The target is TsaE from Cyclobacteriaceae, a protein required for the threonylcarbamoyladenosine modification of tRNA.

Target sequence: MKIIQCESLPQIDNVAKEVIGYCEGQRIWVFKGEMGAGKTTLIKAISRHFGIVDLVSSPTFSLVNEYHNSKNEVFYHFDFYRIEDPEEVLEIGIDEYLYSGNLCWLEWAEKIAEYLPLDFALISIRVNEGGSRTISLEKFVKGERNG

Starting nanobody (VHH): QVQLVESGGGLVQPGGSLRLSCAASGFSFSSERNLTLGWFRQAPGQGLEAVAAISARGGSTYYADSVKGRFTISRDNSKNTLYLQMNSLRAEDTAVYYCAADKLVFSVSPIAYDYWGQGTLVTVSS

Folding the sequences together gives this model.
């Protein structure tokens, strides 16, 4: 487990670098935090480090956005906030994305917990009193915490 | 609404024992297939520390090194209750103990837990 303190928004690019370094080797990155905690903001910062040229925004209504960088690498960004029945993700063929080998960023993955792969990184964001953020990083392999 | 309510805290002598309980309402341990439950503690002036956690999947458990062999986490899904048996208590075990729940995955990070109880004070003193 790794803990990162983010005192203000200007620090977000350094936080993104630390997240990328820690989550290396995991294809599924789960972002957990309350509404407004900064999940999409952190994903935007991460996307800049990967050289993504698309506009990055939360796909709350579309469930998934597909991004590319200048090297034609593919990235998937999910937001499951509006999911009421986890089986809804079968309609979009969720396994084609999650098992594609491409990097996947998931917001609100607890909504589809039974479809989450056993190998993933967990990025948890807490809003502190005063507005700063604390981020924790964990890795899971074969459904077990690695560390 | 989901609620977690701790009980069983109190004053105890070094070497003594306590059993903490955490009663849940607003959801069922039996119906939440990915439900992870944990005990966290906070000593005065300290941050939250993971004490023990138990996963629904495969029955996996975690214990902090400071409590291994002394504390036992367990859950009774039929009673919607999480337990912490604390044996051979030491002065450094003095803290407010919190029950926590999460529906995603086994974690030792307090930041990852969505549902929290109010805490119960355990004081280990002569």
């Amino acid at each position: 487990m790794k803990i990162i303190q983010c005192e203000s928004l200007p620090q977000i690019d350094n936080v993104a670098k630390e997240v990328i370094g820690y989550c290396e080797g995991q294809r599924i990155w789960v972002f957990k935090g309350e509404m407004g905690a900064g999940k999409t903001t952190l994903i935007k910062a991460i996307s800049r480090h990967f050289g993504i040229v698309d506009l990055v925004s939360s796909p709350t209504f579309s469930l998934v956005n597909e991004y590319h960088n200048s090297k034609n690498e593919v990235f998937y960004h999910f937001d499951f906030y509006r999911i009421e029945d986890p089986e809804e993700v079968l309609e979009i063929g969720i396994d084609e994305y999650l098992y594609s080998g491409n990097l996947c960023w998931l917001e609100w993955a607890e909504k589809i917990a039974e479809y989450l792969p056993l190998d993933f990184a967990l990025i948890s964001i807490r809003v502190n009193e005063g507005g700063s953020r604390t981020i924790s990083l964990e890795k899971f392999v074969k459904g077990e915490r690695n560390g | 609404q989901v609620q977690l309510v701790e009980s069983g805290g109190g004053l105890v002598q070094p070497g003594g024992s306590l059993r903490l309980s955490c009663a849940a309402s607003g959801f069922s341990f039996s119906s939440e297939r990915n439900l992870t439950l944990g005990w966290f503690r906070q000593a005065p002036g300290q941050g939250l520390e993971a004490v023990a956690a138990i996963s629904a999947r495969g029955g996996s458990t975690y214990y902090a090194d400071s409590v291994k062999g002394r504390f036992t986490i367990s859950r009774d899904n039929s009673k919607n209750t999480l337990y912490l048996q604390m044996n051979s208590l030491r002065a450094e075990d003095t803290a407010v103990y919190y029950c926590a729940a999460d529906k995603l995955v086994f974690s030792v990070s307090p930041i990852a837990y969505d549902y929290w109880g109010q805490g119960t004070l355990v004081t280990v003193s002569s």

The site on TsaE spans β-strands carrying K32, F120, S124 to R126, T134 to S136, E138 and F140, together with helical residues A109, E110 and A113 and loop residue R145. The nanobody engages it mainly through CDR3. Numbering is sequential along each chain and follows no antibody scheme.

All structures and binding outcomes here are computational predictions, not measurements. Each variant mutates the nanobody and is compared with the reference, the best design so far, which at first is the starting sequence.

## V108->T and A112->V

With V108->T and A112->V in CDR3, the nanobody is predicted to bind much more weakly. In the reference, V108 makes a backbone hydrogen bond to target E138 and rests against target R145, while A112 grazes target K32, L122 and S124. The variant cannot be placed reliably, so the added hydroxyl and the added bulk both remain suspects.

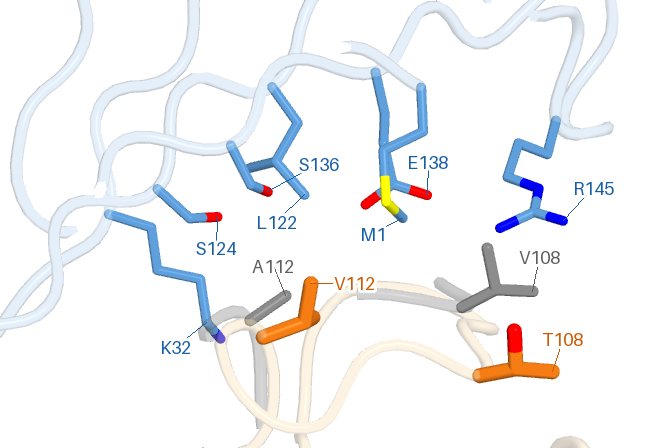
V108->T and A112->V near target K32, L122, E138 and R145, with old side chains gray, new ones orange and target residues blue. Here and below, any dashes link polar atoms that lie close in one sampled model; the text goes by what most predictions agree on, which may be fewer bonds.

## V108->G and I111->L

The CDR3 pair V108->G and I111->L is strongly disfavored by the calculation, and no dependable complex emerges. Glycine removes the side chain that meets target R145 and may loosen the loop. Leucine reshapes the residue lying across target S124, I125, R126 and T134.

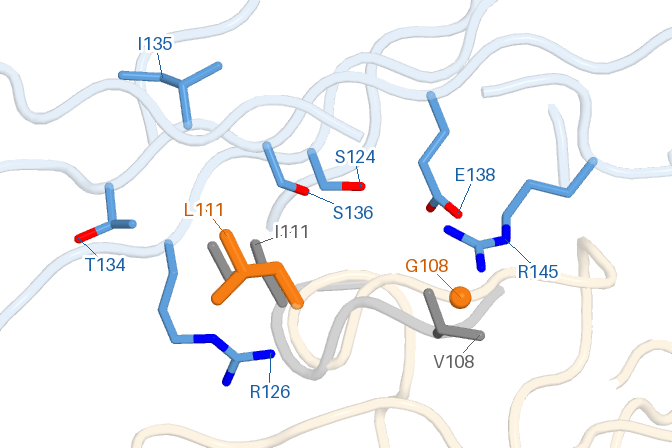
V108->G and I111->L with target S124, R126, T134, E138 and R145.

## V108->W

On its own, V108->W is predicted to impair binding severely. No credible bound arrangement is found, which suggests that an indole is too large to take valine's place beside target E138 and R145.

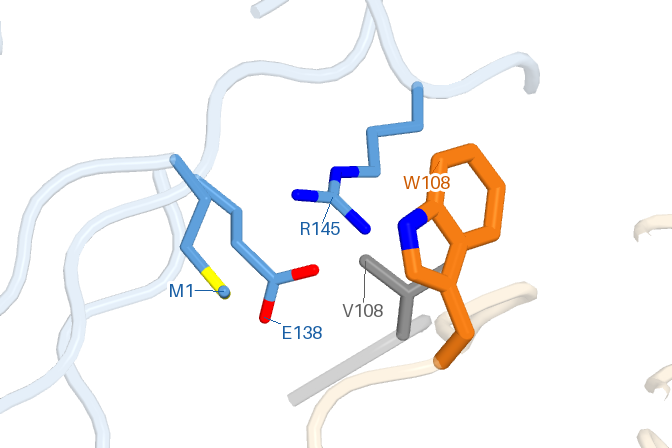
V108->W beside target M1, E138 and R145.

## D102->N and I111->L

Combining D102->N with I111->L in CDR3 is predicted to improve binding. D102 forms a salt bridge with target K32, whereas neutral N102 has no lasting target contact, and binder L104 also leaves K32. L111 covers the same strand residues as isoleucine did. These contacts do not explain the gain, but both mutations enter the reference.

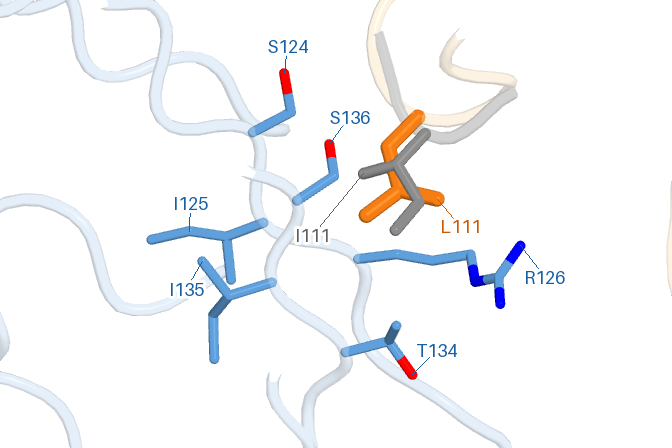
I111->L against target S124, I125, R126, T134 and I135.

## N34->Y, Y62->N and D114->I

A variant carrying N34->Y in CDR1, Y62->N in CDR2 and D114->I in CDR3 is expected to be a far weaker binder. N34 only brushes target A113 and E114, as Y62 does target R145, but D114 forms a salt bridge with target K32. Losing that charge is a plausible cause, although the variant gives no reliable structure to check.

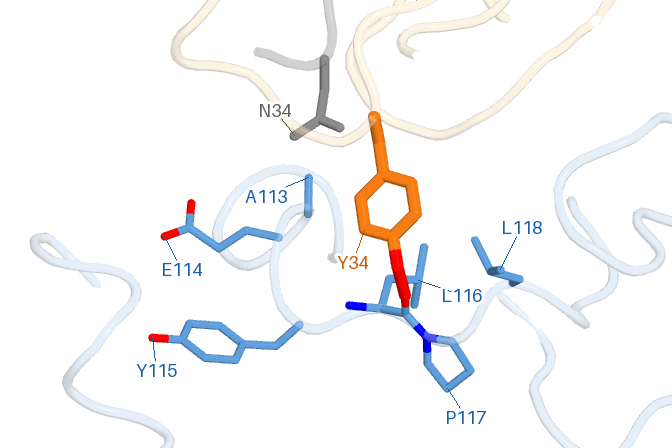
N34->Y near target A113, E114, Y115 and L116.

## T36->A

The predicted effect of T36->A in CDR1 is positive, and the mutation is carried forward. Neither residue holds a contact with TsaE, but binder F106 now settles against target R145. The smaller side chain may act indirectly, by changing how CDR3 sits.

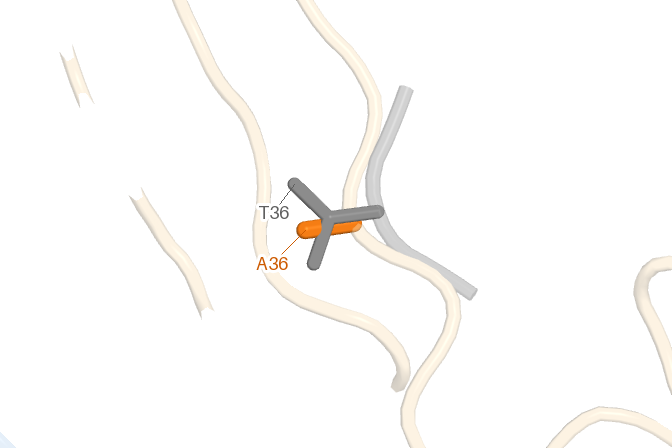
T36->A, with no target residue close enough to draw.

## N102->D

The reversion N102->D is predicted to weaken binding greatly. Yet the salt bridge to target K32 returns, binder L104 gains contact with target A113, and binder A112 adds a backbone hydrogen bond to K32. Asparagine is thus preferred in its own right and stays. One possibility is that desolvating the carboxylate costs more than the salt bridge repays.

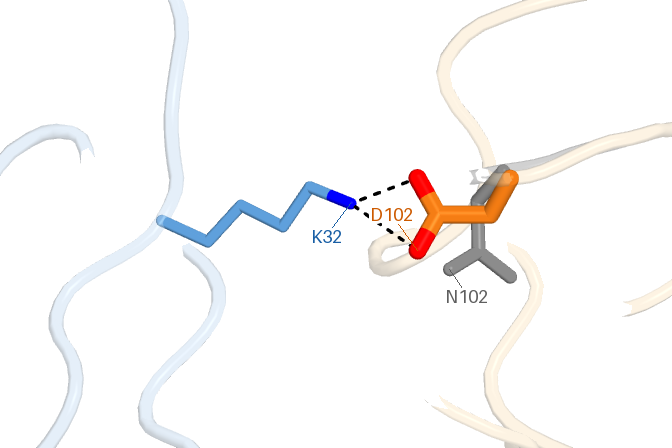
N102->D beside target K32.

## V105->G, S107->N and L111->T

The calculation heavily disfavors V105->G, S107->N and L111->T together, leaving the binding mode unresolved. In the reference CDR3, V105 lies against target F120 and F140, S107 hydrogen-bonds to target E138, and L111 covers the strands around target R126 and T134. The mutations remove nonpolar surface and lengthen a polar side chain, and any of them could be responsible.

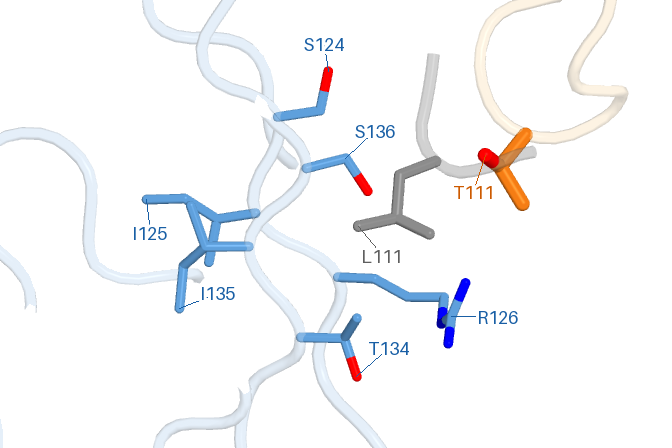
L111->T with target S124, I125, R126, T134 and I135.

## E32->Y

E32->Y in the nanobody's CDR1 is predicted to impair binding. Neither glutamate nor tyrosine engages TsaE steadily. Binder N34 gains a hydrogen bond to the backbone of target A113, so the contacts leave the loss unexplained.

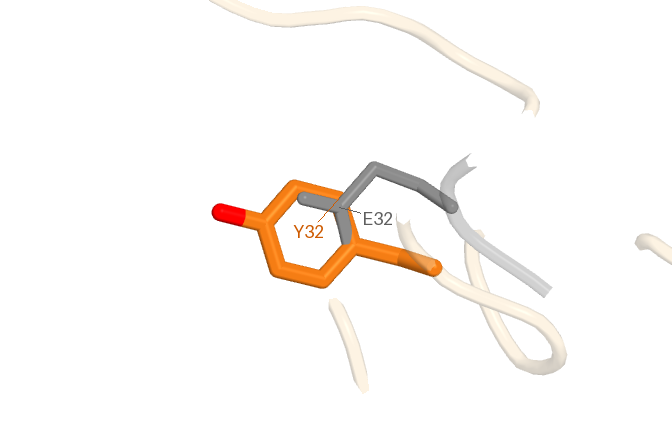
E32->Y, with no target residue near enough to show.

## E32->Y and A56->V

Pairing E32->Y with A56->V in CDR2 also has a negative predicted effect. Both positions lack persistent target contacts before and after, and the bond from binder N34 to target A113 reappears. The valine does not rescue the tyrosine, and neither is kept.

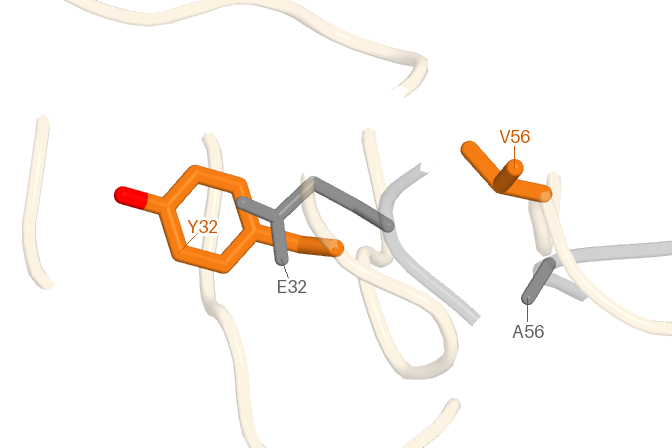
E32->Y and A56->V, with no target residue within drawing range.

## R33->S, L104->I and V108->T

R33->S in CDR1, with L104->I and V108->T in CDR3, is expected to give a much weaker binder. R33 has no stable target partner, whereas L104 leans on target A109 and E110, and V108 on target R145. The CDR3 mutations are therefore likelier causes, though no trustworthy complex is obtained.

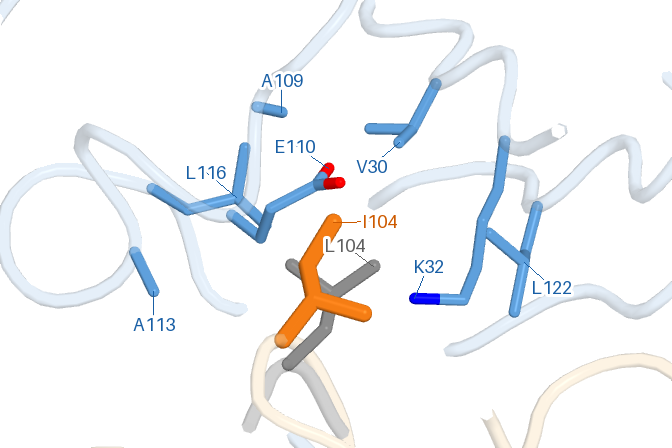
L104->I among target K32, A109, E110 and A113.

## N34->S, G58->S and F106->L

With N34->S in CDR1, G58->S in CDR2 and F106->L in CDR3, the nanobody is predicted to bind far more tightly. Where N34 packs against target A113, S34 only skims A113 and E114. Likewise, F106's packing on target R145 gives way to glancing contact of L106 with F140 and R145. Position 58 makes no steady contact in either form.

Binder Y62 now packs against R145, perhaps because the smaller leucine makes room. No single mutation can be credited, and all three join the reference.

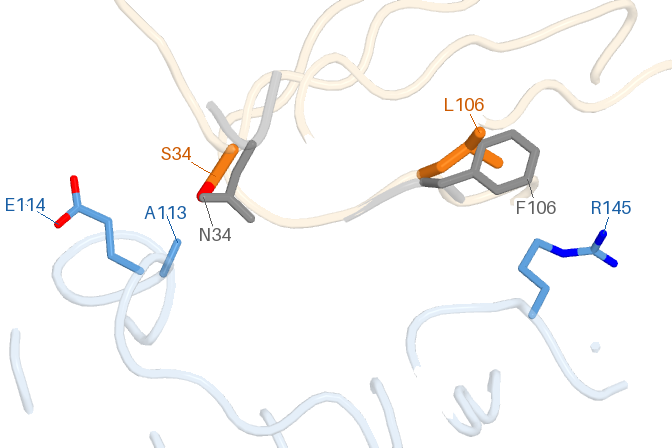
F106->L and N34->S near target A113, E114 and R145.

## L104->F, V108->T and S109->T

The predicted effect of L104->F, V108->T and S109->T is strongly negative, with no convincing placement on TsaE. These CDR3 mutations enlarge the residue on target A109 and E110, add polarity beside target R145, and branch the serine that hydrogen-bonds to target S136. Their contributions cannot be separated.

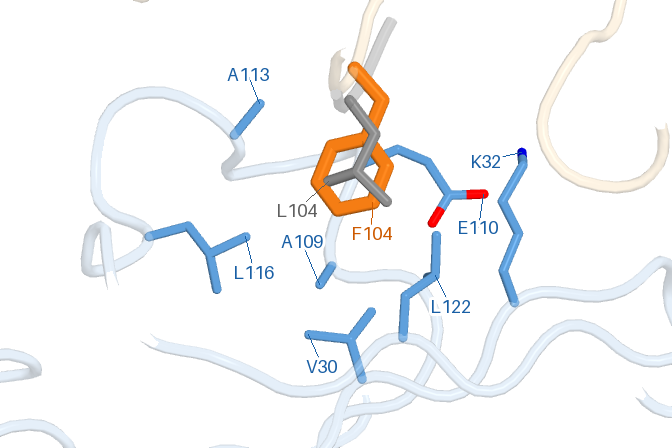
L104->F among target V30, K32, A109, E110 and A113.

## V108->I and D114->Y

V108->I with D114->Y is sharply disfavored by the calculation. I108 keeps valine's contacts and also reaches target M1. Y114 packs against target K32 and G33 and hydrogen-bonds to target E110 and the G33 backbone. This removes a like-charge approach to E110 but sacrifices the K32 salt bridge, and binder Y62 leaves target R145. Those losses may outweigh the new contacts.

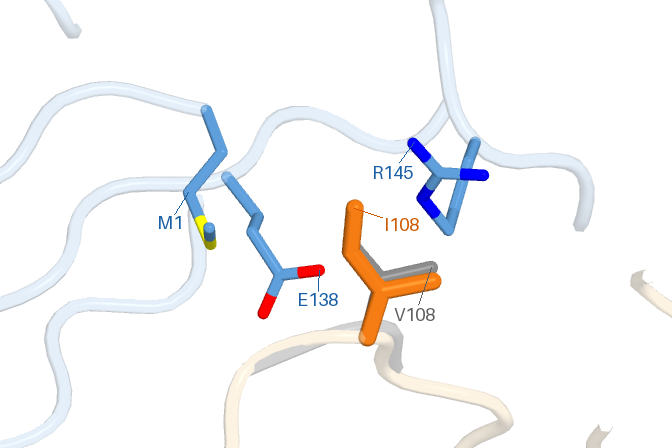
V108->I beside target M1, E138 and R145.

## S55->G, A56->V and L104->I

Much weaker binding is predicted for S55->G and A56->V in CDR2 combined with L104->I. The CDR2 positions make no sustained target contact in either form. I104 retains target E110 but loses A109, and binder Y62 again parts from target R145. A β-branched side chain may fit this helix less well, although indirect CDR2 effects are possible.

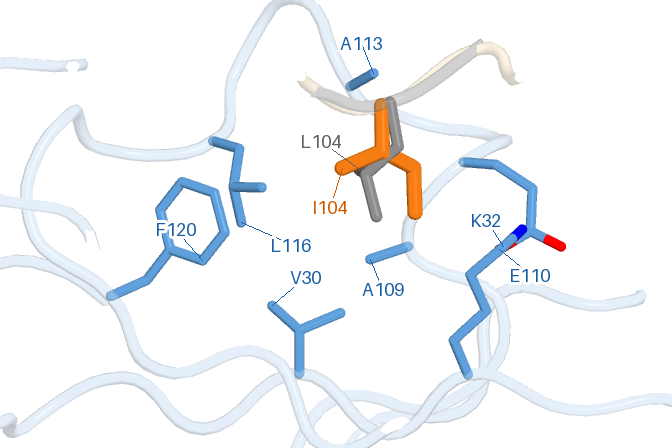
L104->I near target K32, A109, E110 and F120.

## V108->Y and S109->N

Together, V108->Y and S109->N are predicted to impair binding greatly. Y108 touches target M1 and R145 and hydrogen-bonds to the latter, but loses the backbone bond to target E138. N109 keeps the bond to target S136, adds one to E138, and packs against M1 and E138. Meanwhile, binder Y62, L104 and L111 lose target R145, E110 and S124, respectively, suggesting that the larger side chains unseat the wider interface.

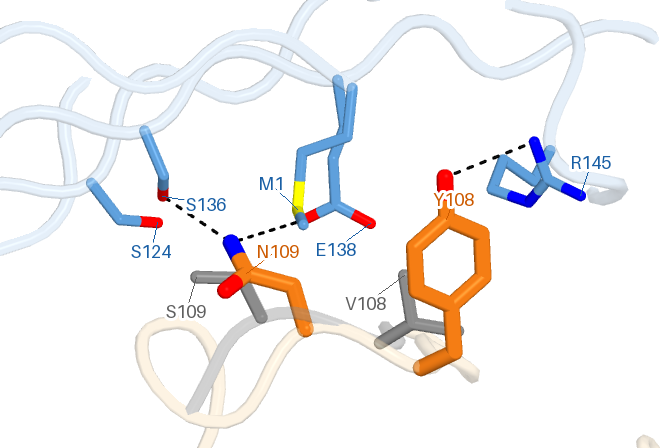
V108->Y and S109->N with target M1, S136, E138 and R145.

## The best design and the preferences of the site

The best design carries N34->S, T36->A, G58->S, D102->N, F106->L and I111->L, and is expected to be a far stronger binder than the starting nanobody. Its interface is modelled with confidence.

Final sequence: QVQLVESGGGLVQPGGSLRLSCAASGFSFSSERSLALGWFRQAPGQGLEAVAAISARSGSTYYADSVKGRFTISRDNSKNTLYLQMNSLRAEDTAVYYCAANKLVLSVSPLAYDYWGQGTLVTVSS

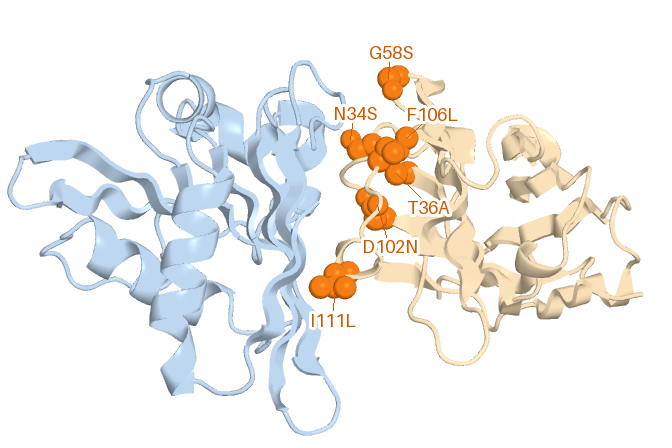
The final complex, with TsaE pale blue, the nanobody pale orange and side chains that differ from the start as orange spheres.

The predictions favor a CDR3 with aliphatic side chains of moderate size: L104 on target A109 and E110, V105 on target F120 and F140, V108 on target R145, and L111 across the strands around target R126 and T134. Small polar S107 and S109 hydrogen-bond to target E138 and S136, respectively, and V108 adds its backbone bond to E138. Small A112 and acidic D114 meet target K32, while aromatic Y62 from CDR2 packs against R145.

Away from these contacts, the calculation prefers alanine to threonine at binder position 36 and favors S34, S58 and L106 as a set. It argues directly against aspartate at 102, tyrosine at 32 and tryptophan at 108. Every other variant that replaces V108, or alters L104, V105, S107, S109 or D114, is also disfavored, though always with accompanying mutations. Overall, the predictions favor preserving this compact CDR3 fit over adding bulk or charge to gain contacts.